# Reading a minibinder interface one substitution at a time

The target is a chemotaxis methyl-accepting receptor HlyB-like 4HB MCP domain-containing protein from a Marinimicrobia bacterium, possibly just one domain of it.

Target sequence: MKNLLARGGIEFLAVLLGISGSLWVDDYRIDLANQEKTIVTLQSLGKELRDAKKYGDIRVQRIENESKALHYIIDNWGDIIPDSLMSIELGNWNLMLSLKAYLAFHPPKAIYNSLSNDGSIGLISNPELKKKINQVFEIRMNHLVEGIENQQYFYRRFNDYIIRNHPQLTNPDLTGRQKELEAFLSDRAIYGFLNEQKNMRDFVKGVIGAHLKEIQDLILTIDVYLERT

The site spans several helices and the loops around target residues 92–94, 101–109 and 171–174, mixing charged, polar and hydrophobic side chains. The binder is a 91-residue minibinder.

Starting design: GEKKVIIRATFSGTEYEADLTYDPDDDIFENPVLEFTRVPADNSDIKSILSLAADFVVEDVVFGIATEDDFLEYMRDIMGDGYTFSLEAVN

Predicted structure:
Amino acid sequence: MKNLLARGGIEFLAVLLGISGSLWVDDYRIDLANQEKTIVTLQSLGKELRDAKKYGDIRVQRIENESKALHYIIDNWGDIIPDSLMSIELGNWNLMLSLKAYLAFHPPKAIYNSLSNDGSIGLISNPELKKKINQVFEIRMNHLVEGIENQQYFYRRFNDYIIRNHPQLTNPDLTGRQKELEAFLSDRAIYGFLNEQKNMRDFVKGVIGAHLKEIQDLILTIDVYLERT
Amino acid sequence: GEKKVIIRATFSGTEYEADLTYDPDDDIFENPVLEFTRVPADNSDIKSILSLAADFVVEDVVFGIATEDDFLEYMRDIMGDGYTFSLEAVN
Repeated sequence: MKNLLARGGIEFLAVLLGISGSLWVDDYRIDLANQEKTIVTLQSLGKELRDAKKYGDIRVQRIENESKALHYIIDNWGDIIPDSLMSIELGNWNLMLSLKAYLAFHPPKAIYNSLSNDGSIGLISNPELKKKINQVFEIRMNHLVEGIENQQYFYRRFNDYIIRNHPQLTNPDLTGRQKELEAFLSDRAIYGFLNEQKNMRDFVKGVIGAHLKEIQDLILTIDVYLERT
Repeated sequence: GEKKVIIRATFSGTEYEADLTYDPDDDIFENPVLEFTRVPADNSDIKSILSLAADFVVEDVVFGIATEDDFLEYMRDIMGDGYTFSLEAVN
């Protein structure tokens, strides 16, 4: 009786310790894998964020240059030399194309989307990182998308007006366009569109500027986290 | 490696062309070269249009942010239905 109970108790405890040890080893392996994946995830996000920052800095400078040209035309309405619309260049484009077009700011999100879809973002347990990642990739980017969509709607209206009311300005053959450029510069509806465009460019620049500040702050937070880990 | 995209614009049956060369493994914003291969020498309007298209390709299509269909929609919204655009990847 005594030896049977003592032997049965020892064997029962050995099984419990074996099960508990196996579960503890499995938990430890999962924790290591999750930590390693968090580090790789943050490194990948950091690269995307640095690329987005460089891209955004270029786009802000282009928006600033385009806004200067737009302000010049608005402030000097009635005194604009018609040929200057074709002969003055802003970066890679002539002034006329710079009024009719913009490059939308589309910050890179492909790495974030992949990591969100496979659950890698969800493994990040640090509350500060979770908050800043959400601010950059969800909150601010949705605000940017709304601003971009409003610009696209405006430019469709503006260019449709030009095509219908100033059709010779769509022809890349430049011969005999002096009178057409004069008509464009005396059209009060064009002046109205340019004033609406000015306000929209100022808004988008402000939203991009806020986004770039948030990106830089997140990059710093990631770097501190990776240094400590 | 170095990549090449041929950008074509057609207006009223006349085709214009530029070659965009870039290296996605390098500093993409400092390495692109645009060569106007079929553009009348004094047509700054077509050069500007092809430069806009190249800028979109470098900034949006090359980064994988936008699709070729997004490029074509963007160019149509700005230039109207009188223009047709195409992109041809060479490498």

Every structure and verdict on binding here comes from computation, not experiment. Each mutant carries a binder substitution and is compared with the incumbent, the best design so far, initially the starting design.

## E73D

Problem: Binder E73, in helix 2, forms a salt bridge with target R156. What happens when the acid is shortened?

Solution: E73D is predicted to be tolerated, without displacing the incumbent. D73 makes no persistent contact, so this bridge seems dispensable, perhaps because binder D77 also pairs with R156.

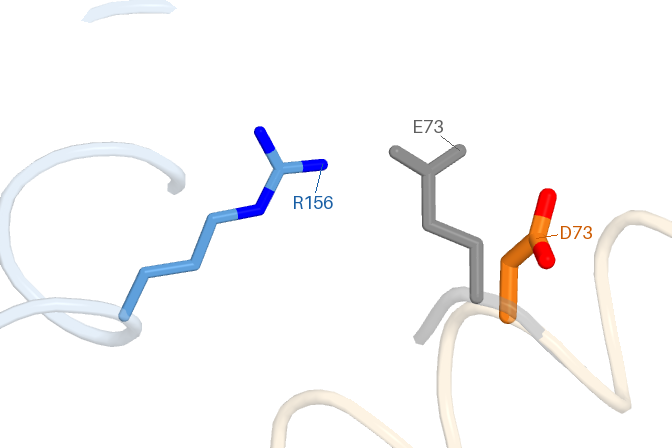
E73D near target R156, with the old side chain gray, the new one orange and target residues blue. These views use one predicted model apiece and draw its polar contacts as dashes; only those that persist from model to model count as bonds in the text.

## F29W

Problem: Binder loop residue F29 rests against target K54, Y55 and I58. How does a larger ring fare?

Solution: Predicted binding diminishes sharply. The complex cannot be modelled reliably, though the indole may simply be too bulky for this spot.

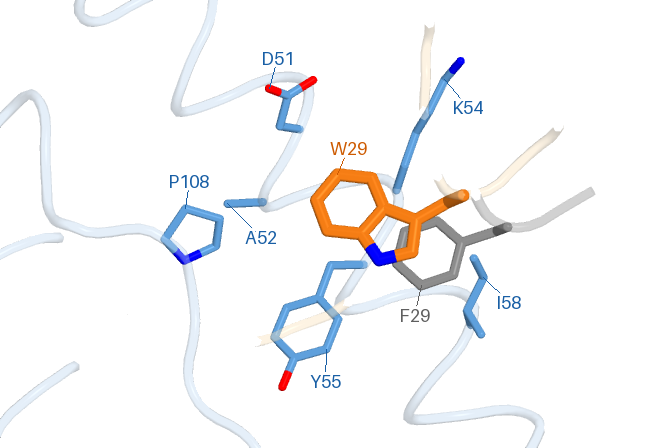
F29W with target K54, Y55 and I58.

## L52F

Problem: In helix 1, binder L52 nestles among target W93, L97, A101 and L103. What does phenylalanine do here?

Solution: It is predicted to be very damaging. F52 keeps the other partners but loses L103, and binder N43 loses its hydrogen bond to the target P172 backbone. A rigid ring probably fits this hydrophobic patch less well than leucine.

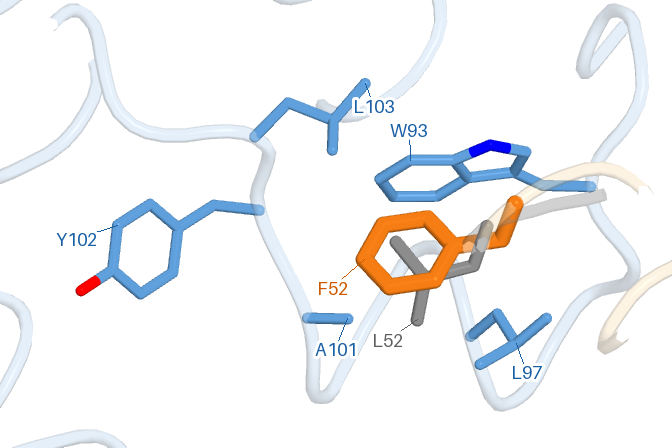
L52F with target W93, L97, A101 and L103.

## I46A

Problem: Binder I46, in helix 1, leans on target P172. What follows from trimming it to alanine?

Solution: I46A is predicted to diminish binding greatly, and no dependable arrangement emerges. A methyl group presumably cannot cover the proline as isoleucine does.

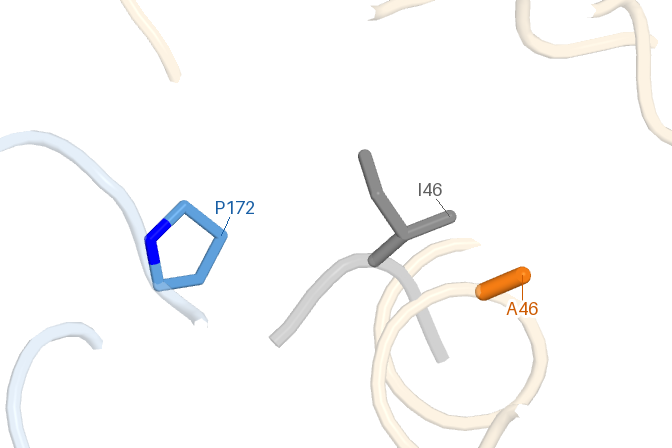
I46A beside target P172.

## F56R

Problem: Binder F56, in helix 1, contacts target L103. How does arginine compare?

Solution: The prediction is a steep loss of binding. R56 hydrogen-bonds to target H106, but the binder shifts, and its D45 leaves target R177 for the like-charged D173. The new polar contact apparently cannot replace hydrophobic packing.

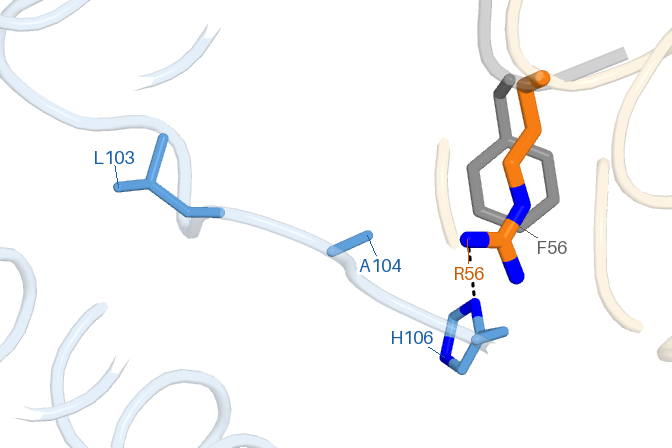
F56R with target L103, A104 and H106.

## E59N

Problem: Binder E59, in helix 1, forms salt bridges with target R59 and R62. What does a short, neutral amide change?

Solution: E59N is predicted to be highly damaging. N59 merely lies against target Y55 and R59, and the binder moves, pulling its F11 off target N171 and P172. Lost charge or lost reach could be responsible.

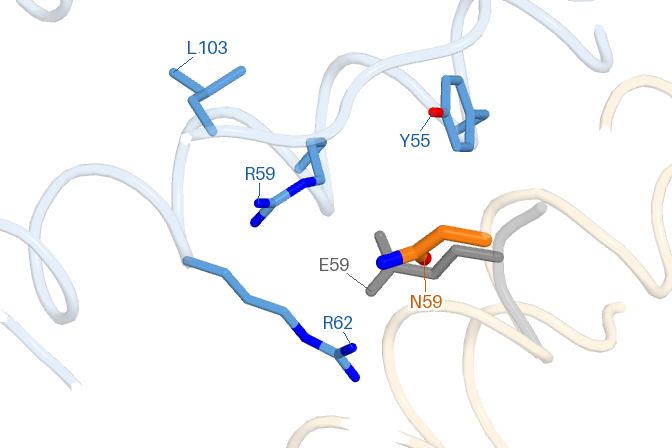
E59N with target Y55, R59 and R62.

## E59Q

Problem: Glutamine matches the length of binder E59, which pairs with target R59 and R62, but has no charge. What is the result?

Solution: Predicted binding again falls steeply, with no trustworthy placement of the binder. Together, the two amides suggest that the negative charge is what matters.

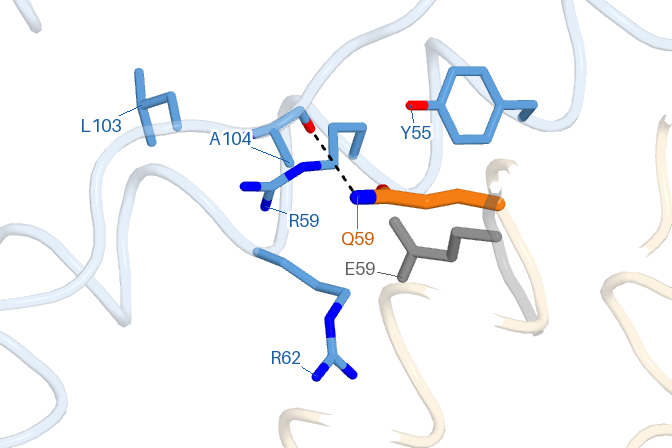
E59Q with target R59 and R62.

## F11I

Problem: Binder F11, on strand 1, covers target N171 and P172. How does isoleucine serve?

Solution: F11I is predicted to be severely damaging. The model settles on no convincing complex; plausibly, a branched chain lacks the flat face that suits a proline ring.

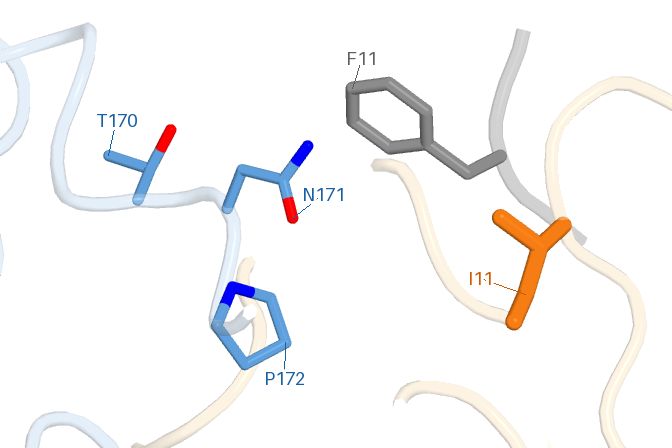
F11I with target T170, N171 and P172.

## S44E

Problem: Binder S44, in helix 1, only grazes target M86 and N94. What comes of a longer, charged side chain?

Solution: It is predicted to diminish binding substantially. E44 finds no lasting partner, and the contacts do not explain so large a loss.

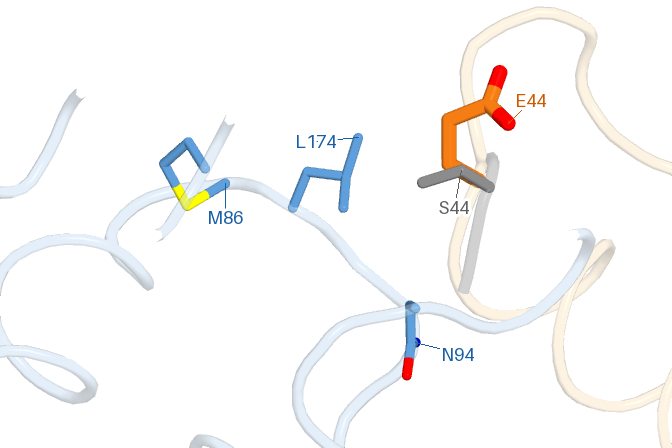
S44E with target M86, N94 and L174.

## F29Y

Problem: Return to binder F29, against target K54, Y55 and I58. What does adding a hydroxyl do?

Solution: This too is predicted to be very damaging, and the docking becomes uncertain. Tyrosine and tryptophan both add size and a polar group, so the spot may accept little beyond phenylalanine.

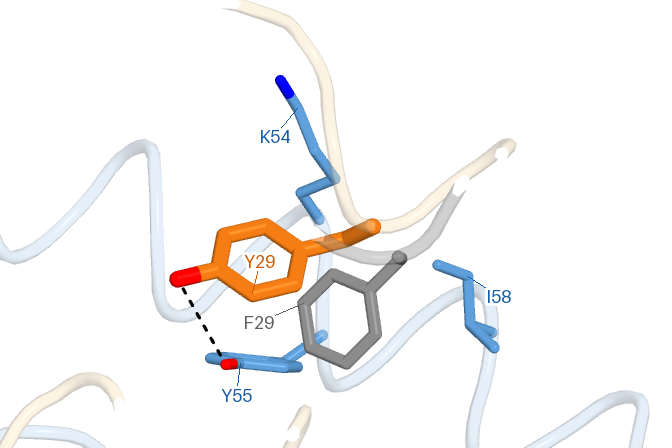
F29Y with target K54, Y55 and I58.

## Y83Q

Problem: Binder loop residue Y83 hydrogen-bonds to the target T170 backbone and touches P172. How does glutamine perform?

Solution: Y83Q is predicted to diminish binding drastically and yields no credible complex. Glutamine can hydrogen-bond, but probably lacks the necessary reach and ring surface.

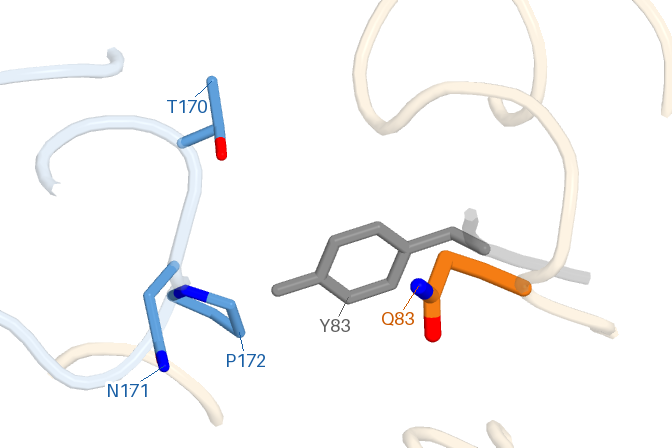
Y83Q with target T170, N171 and P172.

## D45Y

Problem: Binder D45, in helix 1, forms a salt bridge with target R177. What happens when tyrosine takes its place?

Solution: D45Y is predicted to boost binding and becomes the incumbent, carried into subsequent mutants. Y45 packs against target M86, M96 and L97 and hydrogen-bonds to the L169 backbone. Covering this hydrophobic surface likely outweighs the lost bridge, even though binder E59 also lets go of target R62.

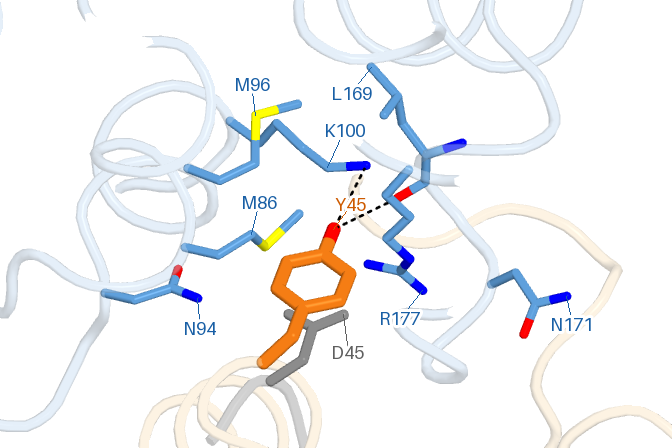
D45Y with target M86, M96, L169 and R177.

## S48G

Problem: Binder S48, in helix 1, touches target W93 and L97 and hydrogen-bonds to the N94 backbone. What does removing its side chain do?

Solution: A large drop in binding is predicted. G48 scarcely reaches these residues, and binder L52 loses target L97. Serine probably supplies a snug polar fit, and glycine may also loosen the helix.

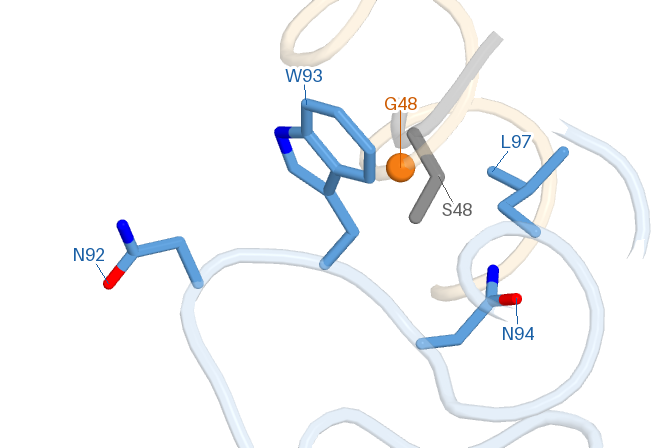
S48G with target W93, N94 and L97.

## I49H

Problem: Binder I49, in helix 1, just brushes target L97. How does histidine fare?

Solution: I49H is predicted to be strongly damaging, leaving the binder's position unresolved. The faint original contact explains little, though a polar ring may sit poorly beside leucine.

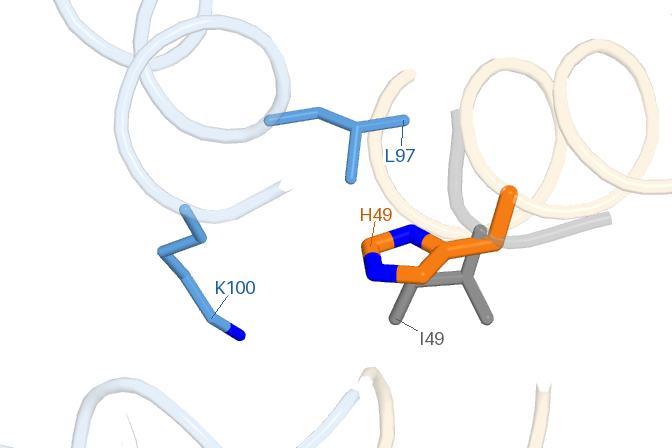
I49H with target L97 and K100.

## Y83K

Problem: In the incumbent, binder Y83 lies against target T170 and hydrogen-bonds to its backbone. What does lysine offer?

Solution: Predicted binding diminishes markedly. K83 still touches T170 but makes no hydrogen bond, and binder F11 loses target T170 and N171. As with glutamine, a flexible chain seems a poor stand-in for a ring-mounted hydroxyl.

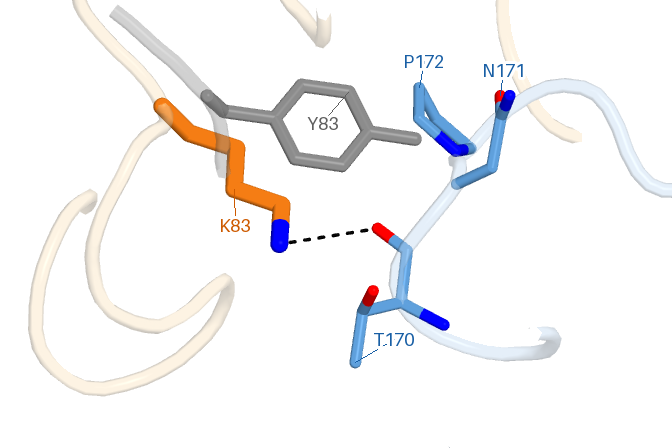
Y83K with target T170, N171 and P172.

## F11L

Problem: Binder F11 now spans target T170, N171 and P172. How does leucine compare?

Solution: F11L is predicted to be heavily damaging. L11 retains only P172, and binder S44 loses its hydrogen bonds to target M86 and N94. Taken with isoleucine, this suggests that the loop needs an aromatic face.

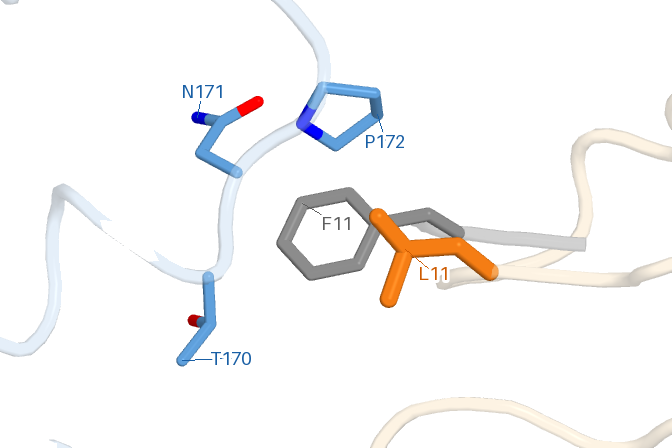
F11L with target T170, N171 and P172.

## D77H

Problem: Binder D77, in helix 2, packs and forms a salt bridge with target R156. What does histidine change?

Solution: It is predicted to be tolerated, with binding about level, so the incumbent stays. H77 hydrogen-bonds to target Y102 and touches Y102, Q152, Y155 and R156. The broader contact may just offset the lost bridge.

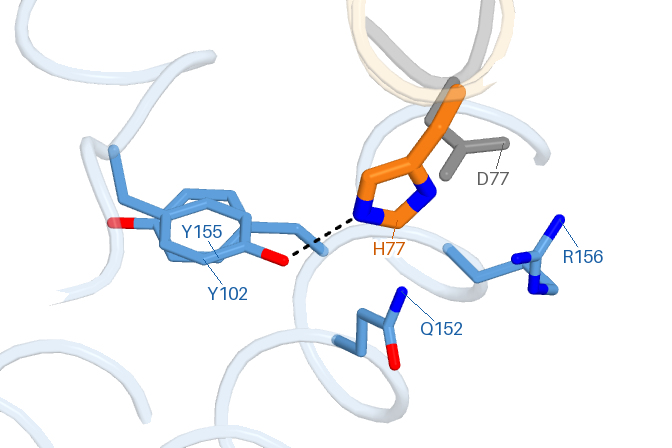
D77H with target Y102, Q152, Y155 and R156.

## I65D

Problem: Binder loop residue I65 rests on target H106. What follows from swapping it for aspartate?

Solution: I65D is predicted to be advantageous and joins D45Y in the new incumbent. D65 makes a backbone-to-backbone hydrogen bond with H106 and lies against target K109. The smaller residue may let the loops approach, and the nearby lysine may suit an acid, although no salt bridge appears.

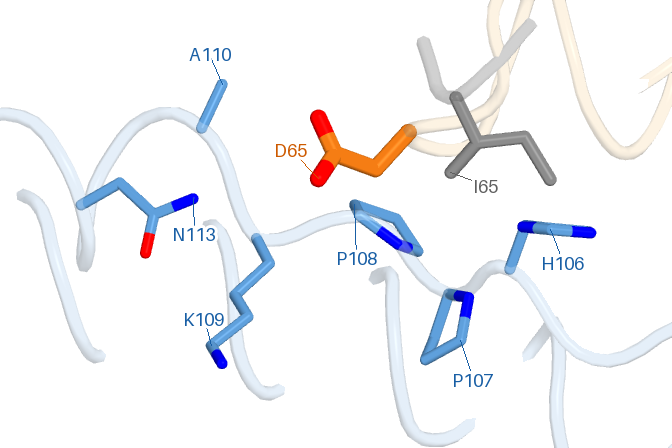
I65D with target H106, P108 and K109.

## What this target wants

The best design overall carries D45Y and I65D. It is predicted to bind far better than the starting design, with a confidently modelled interface in which binder Y45 now rests on target M86 and L174.

Final design: GEKKVIIRATFSGTEYEADLTYDPDDDIFENPVLEFTRVPADNSYIKSILSLAADFVVEDVVFGDATEDDFLEYMRDIMGDGYTFSLEAVN

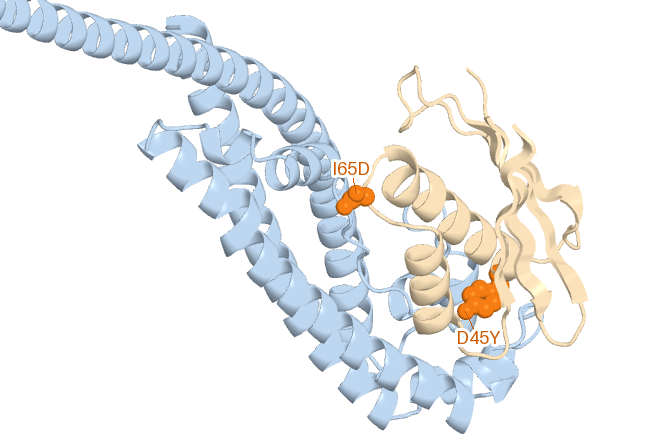
The final complex, target pale blue and binder pale orange, with the side chains changed from the start as orange spheres.

The predictions favor close-fitting nonpolar contacts. Around target T170–P172, they favor binder F11, I46 and Y83, with its backbone hydrogen bond. Binder F29 suits target K54 and I58, while helix 1 is best served by Y45 near target M86, I49 and L52 against target L97, and F56 near target A104 and H106.

Among polar binder residues, the predictions favor a small serine at 48 beside target N94, glutamate at 59 facing target R59 and R62, and aspartate at 65 by target H106 and K109. Binder positions 73 and 77, near target R156, look more forgiving.

In the binder, they argue against replacing the rings at 11, 56 or 83 with non-aromatic chains, enlarging 29 or 52, trimming 46 or 48, neutralizing 59, or placing glutamate at 44 or histidine at 49.